Editing a minibinder against cell division protein SepF

Target, SepF: MAIKDFVGKMKGNEDEYMELEGEEAQVDKRMLVEVERLDNYADSDRLQRKVREGNILLVKIRDLKAKDMEELKRSVEKLRKTCLAINGDIAGLGEDWLVLTPSTAMVHREQAS

Starting binder: SFNPLKALFISLPPNYRARDIDDGGLLELLFPDDGDDDDDEDAEAIEERILADIRRSAEERPGVEVEIVRPN

Here is the predicted structure of the unmutated complex.
Amino acid sequence: MAIKDFVGKMKGNEDEYMELEGEEAQVDKRMLVEVERLDNYADSDRLQRKVREGNILLVKIRDLKAKDMEELKRSVEKLRKTCLAINGDIAGLGEDWLVLTPSTAMVHREQAS
Amino acid sequence: SFNPLKALFISLPPNYRARDIDDGGLLELLFPDDGDDDDDEDAEAIEERILADIRRSAEERPGVEVEIVRPN
Repeated sequence: MAIKDFVGKMKGNEDEYMELEGEEAQVDKRMLVEVERLDNYADSDRLQRKVREGNILLVKIRDLKAKDMEELKRSVEKLRKTCLAINGDIAGLGEDWLVLTPSTAMVHREQAS
Repeated sequence: SFNPLKALFISLPPNYRARDIDDGGLLELLFPDDGDDDDDEDAEAIEERILADIRRSAEERPGVEVEIVRPN
């Protein structure tokens, strides 16, 4: 289905006039940054829903990493697929944190290009 | 260049080592640094710094607001 047909090109300028949910964002994009934990695989379902709702998640993974590396790996793989599917981003920060973003945000990687 | 549909670019200091989560990046997440000093206060301090940098990144984008939500 051509979802891009119901948004995208409005008069005016077509670059940031994209109505994401049918409202002209006169003021802004308000984004929530939620501080979360990933303590077991079931938590990944909750995190999945939150990032699909448009929230940025700062997720602490240290306890699960110390307890069960395979469960952490499966959880992160699931979350990565979710972020890819929504055109969001996922990045590891240091050794204990993940950031998940919806399509409205991304994490800049340093590149000395 | 950056994607014009992205409203927020989160820019963090290099010591956070933002990494892609692909096959290689997962392995690096699974191996700890040699920080023997990874006590609780380090985690809270790191969290607050990440949140402050996210807010700062939002200040660089006109029309973007970020609200931090923590569990109570």

All structures and binding changes described here were predicted by computation rather than observed in experiments.

1. The binder first received p.Ala18Val + p.Ile21Leu. Ala18 had only grazed SepF, while Ile21 lay against SepF Ile90, Ala91 and Leu98. Predicted binding was stronger, and this variant became the current lead. Val18 packed against target Leu93 and Val107, Leu21 traded target Leu98 for Gly92, and binder Asp23 gained a salt bridge to target Arg80. Better hydrophobic coverage probably contributed.

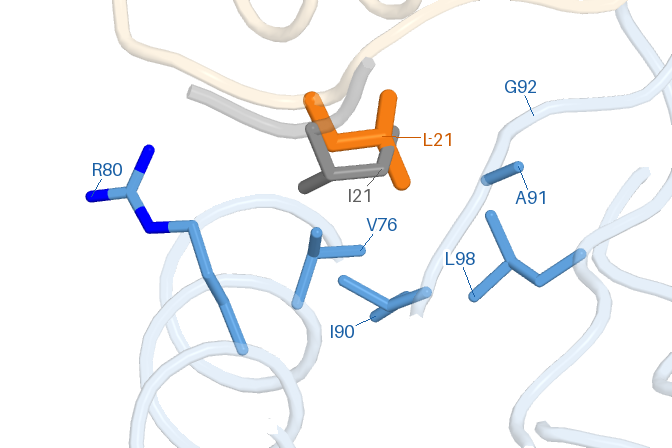
Edit p.Ile21Leu, with the old side chain gray, the new one orange, and SepF residues including Ile90, Ala91 and Gly92 blue. Only one of the repeated predictions is pictured each time, with dashes for its possible hydrogen bonds; the discussion ignores those that don't recur across predictions.

2. In p.Ala7Gln + p.Leu8Ser, the alanine had touched SepF Lys29, and the leucine Met31 and Ala105. The modelled interface deteriorated. Both replacements made only glancing contact, and backbone hydrogen bonds from these positions to target Thr104 and Met106 disappeared. Losing a hydrophobic anchor may have loosened the strand pairing.

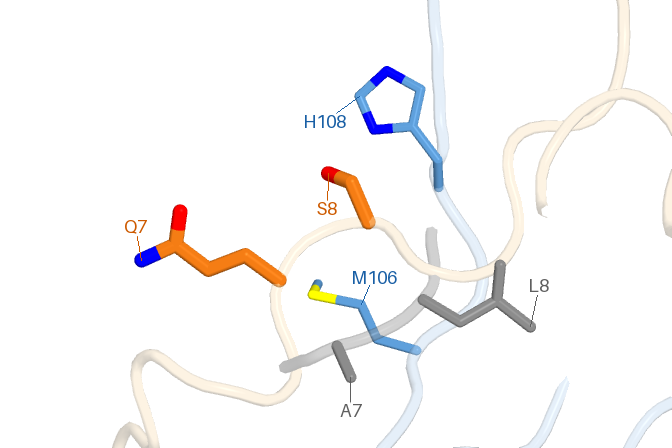
Edits p.Ala7Gln + p.Leu8Ser near SepF Met106 and His108, with the old binder overlaid on the new pose.

3. Next came p.Phe2Tyr + p.Leu21Tyr. Phe2 had no lasting contact, whereas Leu21 sat against SepF Ile90, Ala91 and Gly92. Predicted binding was much weaker. Tyr21 touched target Arg80, Ala91 and Leu98 but lost its backbone hydrogen bond to Arg80, suggesting that the ring was too bulky.

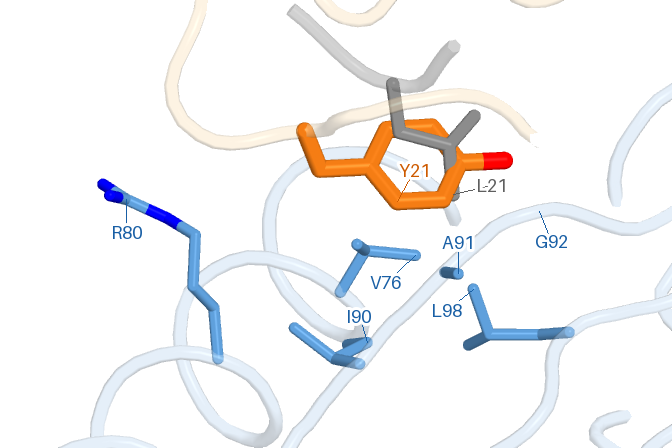
Edit p.Leu21Tyr among SepF Arg80, Ala91 and Leu98.

4. The pair p.Leu8Ile + p.Leu26Pro replaced a strand leucine on SepF Met31 and Ala105 and a helical one on SepF Val76 and Glu77. It was predicted to impair binding severely. Ile8 kept its packing but lost the backbone bond to target Thr104, and Pro26 had no steady partner. Proline, lacking an amide hydrogen, may have distorted the helix.

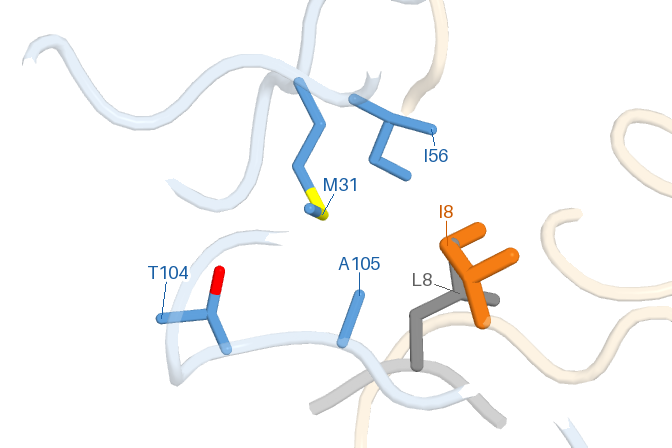
Edit p.Leu8Ile beside SepF Met31, Thr104 and Ala105.

5. With p.Asp33Glu + p.Glu47Gln, the aspartate had lacked a stable contact and the glutamate had rested on SepF Trp97. The modelled interface improved, making this the current lead. Glu33 remained unengaged, while Gln47 reached target Val35 as well as Trp97. A neutral amide plausibly suited that hydrophobic patch better, although neither edit was tested alone.

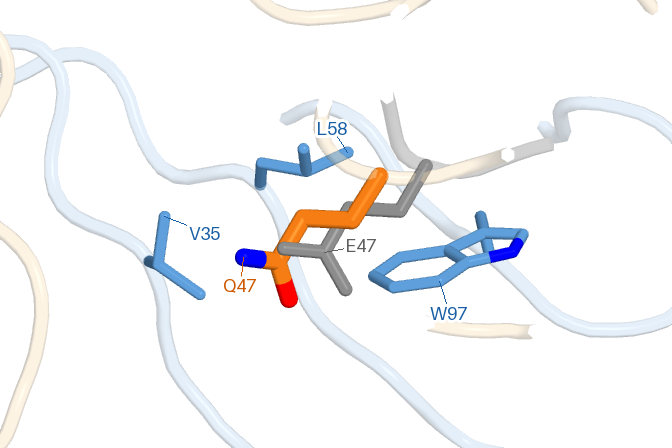
Edit p.Glu47Gln with SepF Val35, Leu58 and Trp97.

6. Before p.Ile10Tyr + p.Arg70Met, Ile10 had packed against SepF Ile56 and Val107, and Arg70 had skimmed SepF Val35. Predicted binding became far weaker. Met70 settled on Val35, but Tyr10 shifted to target Glu110 and lost its backbone bonds to target Met106 and His108. The ring probably could not fit where isoleucine had.

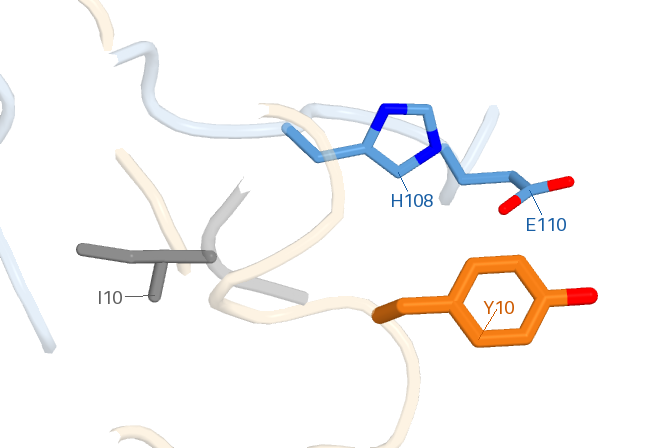
Edit p.Ile10Tyr near SepF His108 and Glu110, with the old binder overlaid on the new pose.

7. Variant p.Leu8Tyr + p.Arg19Ser changed the leucine on SepF Met31 and Ala105 and an arginine hydrogen-bonded to SepF Gly92 and Gly94. It was predicted to impair binding. Tyr8 kept leucine's contacts, but Ser19 lost the Gly94 bond, and binder Lys6 and Ala7 lost contacts too. Either serine's short reach or crowding by tyrosine could have been responsible.

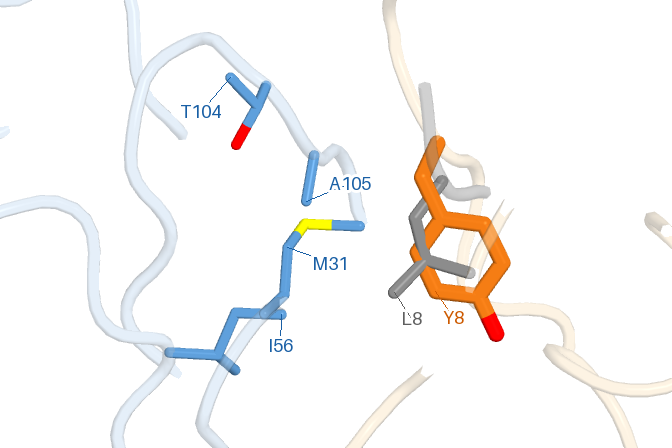
Edit p.Leu8Tyr beside SepF Met31, Ile56 and Ala105.

8. The edits p.Asp20Val + p.Gln47Glu involved a salt-bridge partner of SepF Arg109 and the glutamine on SepF Val35 and Trp97. Predicted binding was far weaker, and the binder could not be placed reliably enough to read its contacts. Since earlier designs had tolerated Glu47, the missing Asp20 charge was the likelier cause.

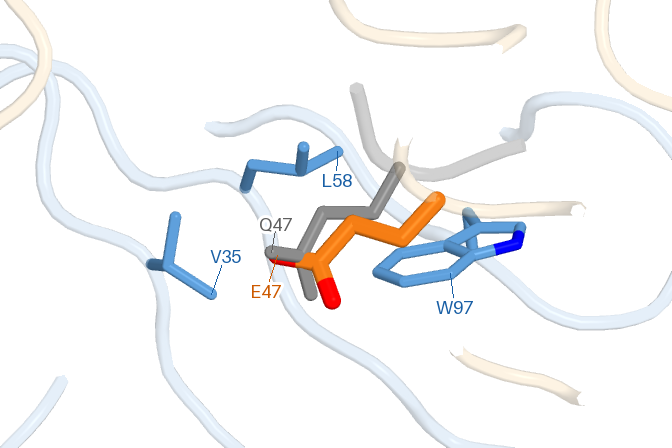
Edit p.Gln47Glu near SepF Val35 and Trp97, with the variant overlaid on the earlier design's pose.

9. In p.Ala43Trp + p.Val64Trp, the alanine had brushed SepF Lys60 and Trp97, and the valine SepF Lys29 and Met31. The modelled interface deteriorated. Both tryptophans packed against those residues and others, yet binder Lys6 lost its hydrogen bonds to target Asn87 and Ser103. The added bulk may have displaced existing interactions.

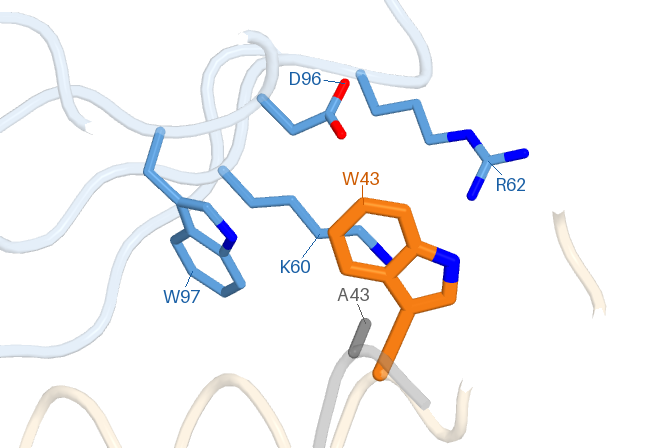
Edit p.Ala43Trp among SepF Lys60, Arg62, Asp96 and Trp97.

10. Variant p.Ser11Arg + p.Ala43Leu altered that same lightly engaged alanine and a serine just reaching SepF His108. It was predicted to improve binding and became the current lead. Arg11 lay against His108, and Leu43 against target Arg62, Asp96 and Trp97. The longer side chains apparently filled spare room without costing contacts elsewhere.

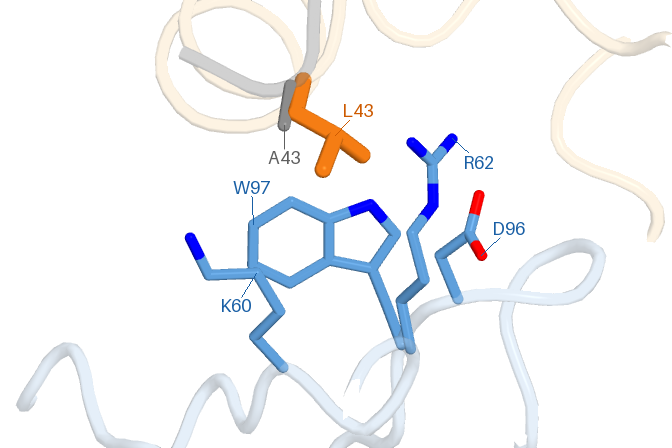
Edit p.Ala43Leu among SepF Lys60, Arg62, Asp96 and Trp97.

11. For p.Leu29Phe + p.Val69Ile, the leucine had contacted SepF Ile61, Lys65 and Glu95, and the valine SepF Val33 through Val35. Predicted binding was essentially unchanged, so the current lead stayed. Phe29 added target Gly92 and Leu98, while Ile69 matched valine's contacts. The extra packing brought no evident benefit.

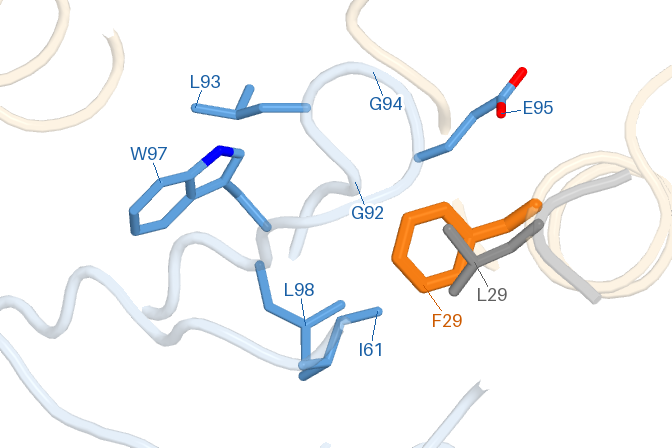
Edit p.Leu29Phe with SepF Ile61, Gly92, Glu95 and Leu98.

12. The pair p.Asp34Phe + p.Ile50Met replaced an unengaged aspartate and an isoleucine nestled against SepF Leu58, Leu93 and Trp97. Weaker predicted binding followed. Phe34 found no partner and Met50 kept isoleucine's, but binder Ile46 came off Trp97. Flexible methionine may have supported this cluster less well.

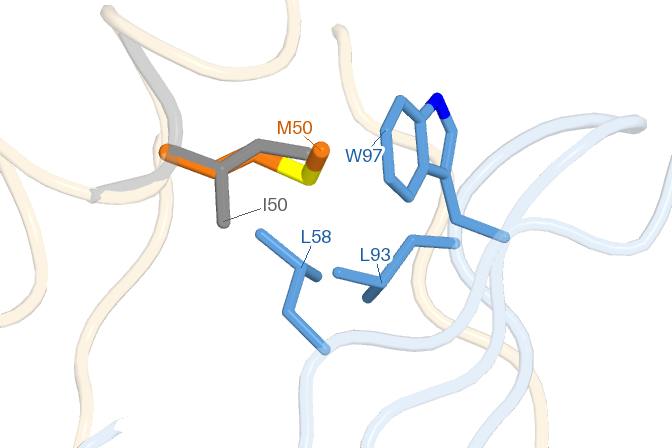
Edit p.Ile50Met against SepF Leu58, Leu93 and Trp97.

13. Ahead of p.Val66Phe + p.Arg70Tyr, the valine had rested on SepF Val33 and the arginine had grazed SepF Val35. The modelled interface deteriorated. Each ring packed against its predecessor's neighbour, but binder Ile54 lost Val33 and binder Lys6 lost contacts as well, possibly through crowding.

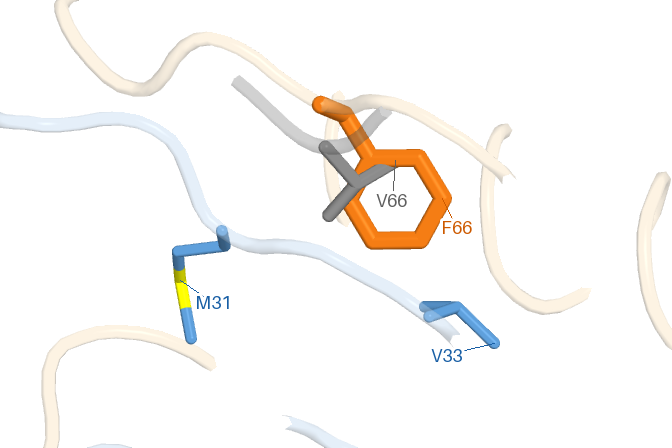
Edit p.Val66Phe beside SepF Met31 and Val33.

14. Variant p.Pro32Gly + p.Val69Ile changed a proline on SepF Glu95 and the valine paired with SepF Val33 and Val35. Predicted binding held about level, and neither edit was kept. Gly32 scarcely reached Glu95, while Ile69 preserved the backbone pairing, presumably because both branched residues suit a strand.

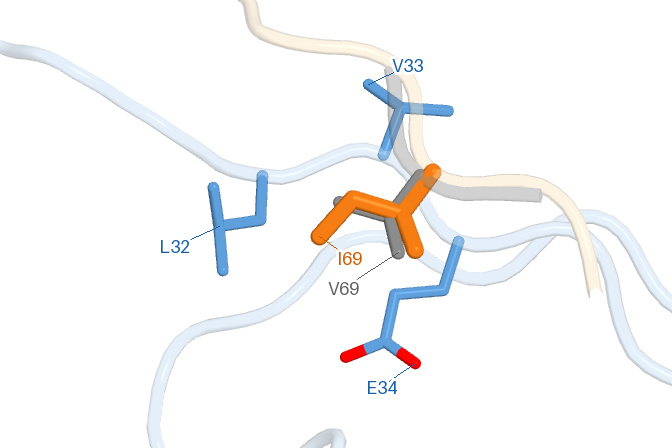
Edit p.Val69Ile alongside SepF Leu32, Val33 and Glu34.

15. In p.Arg11Tyr + p.Pro14His, the arginine had leaned on SepF His108 and the proline had skimmed SepF Glu110. The modelled interface was about as good as before, leaving the current lead in place. Both replacements reproduced the old contacts, suggesting that position 11 did not need a charge.

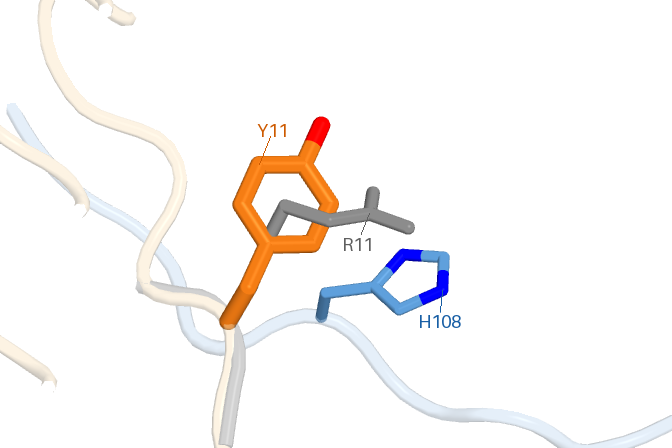
Edit p.Arg11Tyr next to SepF His108.

16. The edits p.Asp22Gly + p.Pro62Thr affected an aspartate faintly touching SepF Arg80 and a proline without lasting contacts. They were predicted to impair binding greatly. Neither position's own contacts changed, but binder Asp23 lost its Arg80 salt bridge, and binder Gly63 its backbone bonds to target Asp28 and Lys29. The original residues may have held their neighbours in position.

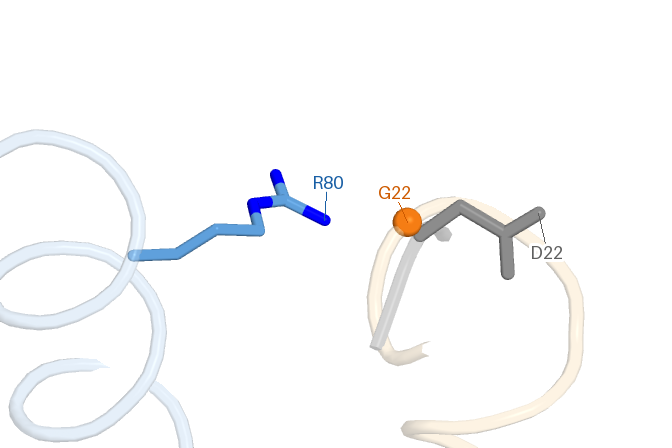
Edit p.Asp22Gly near SepF Arg80.

17. Variant p.Asp22Gln + p.Ile50Met changed that aspartate near SepF Arg80 and the isoleucine on SepF Leu58, Leu93 and Trp97. The modelled interface deteriorated sharply. Met50 kept those partners and Gln22 reached target Leu84 and Asp89, but binder Asp23 again lost its salt bridge, and binder Leu29 lost target Lys65 and Glu95. The drop exceeded that of variant 12, which shared Met50, hinting that Asp22 organised the adjoining helix.

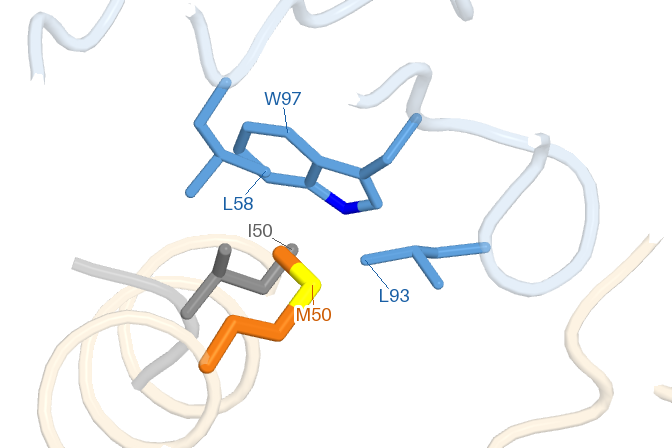
Edit p.Ile50Met with SepF Leu58, Leu93 and Trp97.

The best design was variant 10, carrying p.Ser11Arg + p.Ala18Val + p.Ile21Leu + p.Asp33Glu + p.Ala43Leu + p.Glu47Gln. Its interface was modelled confidently, and its predicted binding was far stronger than the starting binder's.

Final binder: SFNPLKALFIRLPPNYRVRDLDDGGLLELLFPEDGDDDDDEDLEAIQERILADIRRSAEERPGVEVEIVRPN

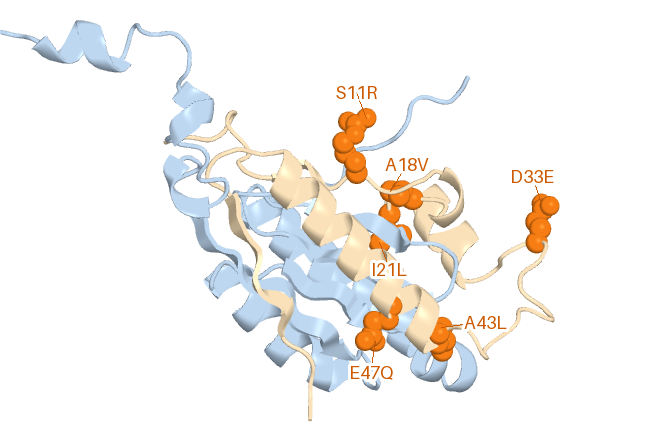
The final complex, with SepF pale blue, the binder pale orange, and side chains that differ from the start as orange spheres.

Overall, the predictions favored a binder whose backbone paired with SepF along binder positions 7–10, 16–19 and 63–69, supported by moderately sized aliphatic side chains. On the binder, these were Leu8, Ile10 and Val66 in the strands, Val18 and Leu21 in the loop, and Leu26 in the first helix. Binder Leu43, Ile46, Ile50 and neutral Gln47 gathered around target Trp97. The favored polar arrangement had binder Lys6 bonding to the target backbone, binder Asp20 and Asp23 facing target Arg109 and Arg80, and binder Asp22 retained between them. Binder positions 11 and 29 tolerated aromatics, and 69 accepted isoleucine.

Because edits came in pairs, individual effects remained inferences. With that caveat, the predictions argued against large rings at binder positions 10, 21 and 66, serine at 8, proline at 26, methionine at 50, and replacing the aspartates at 20 or 22. They also disfavored bulk that won new contacts at the expense of established hydrogen bonds.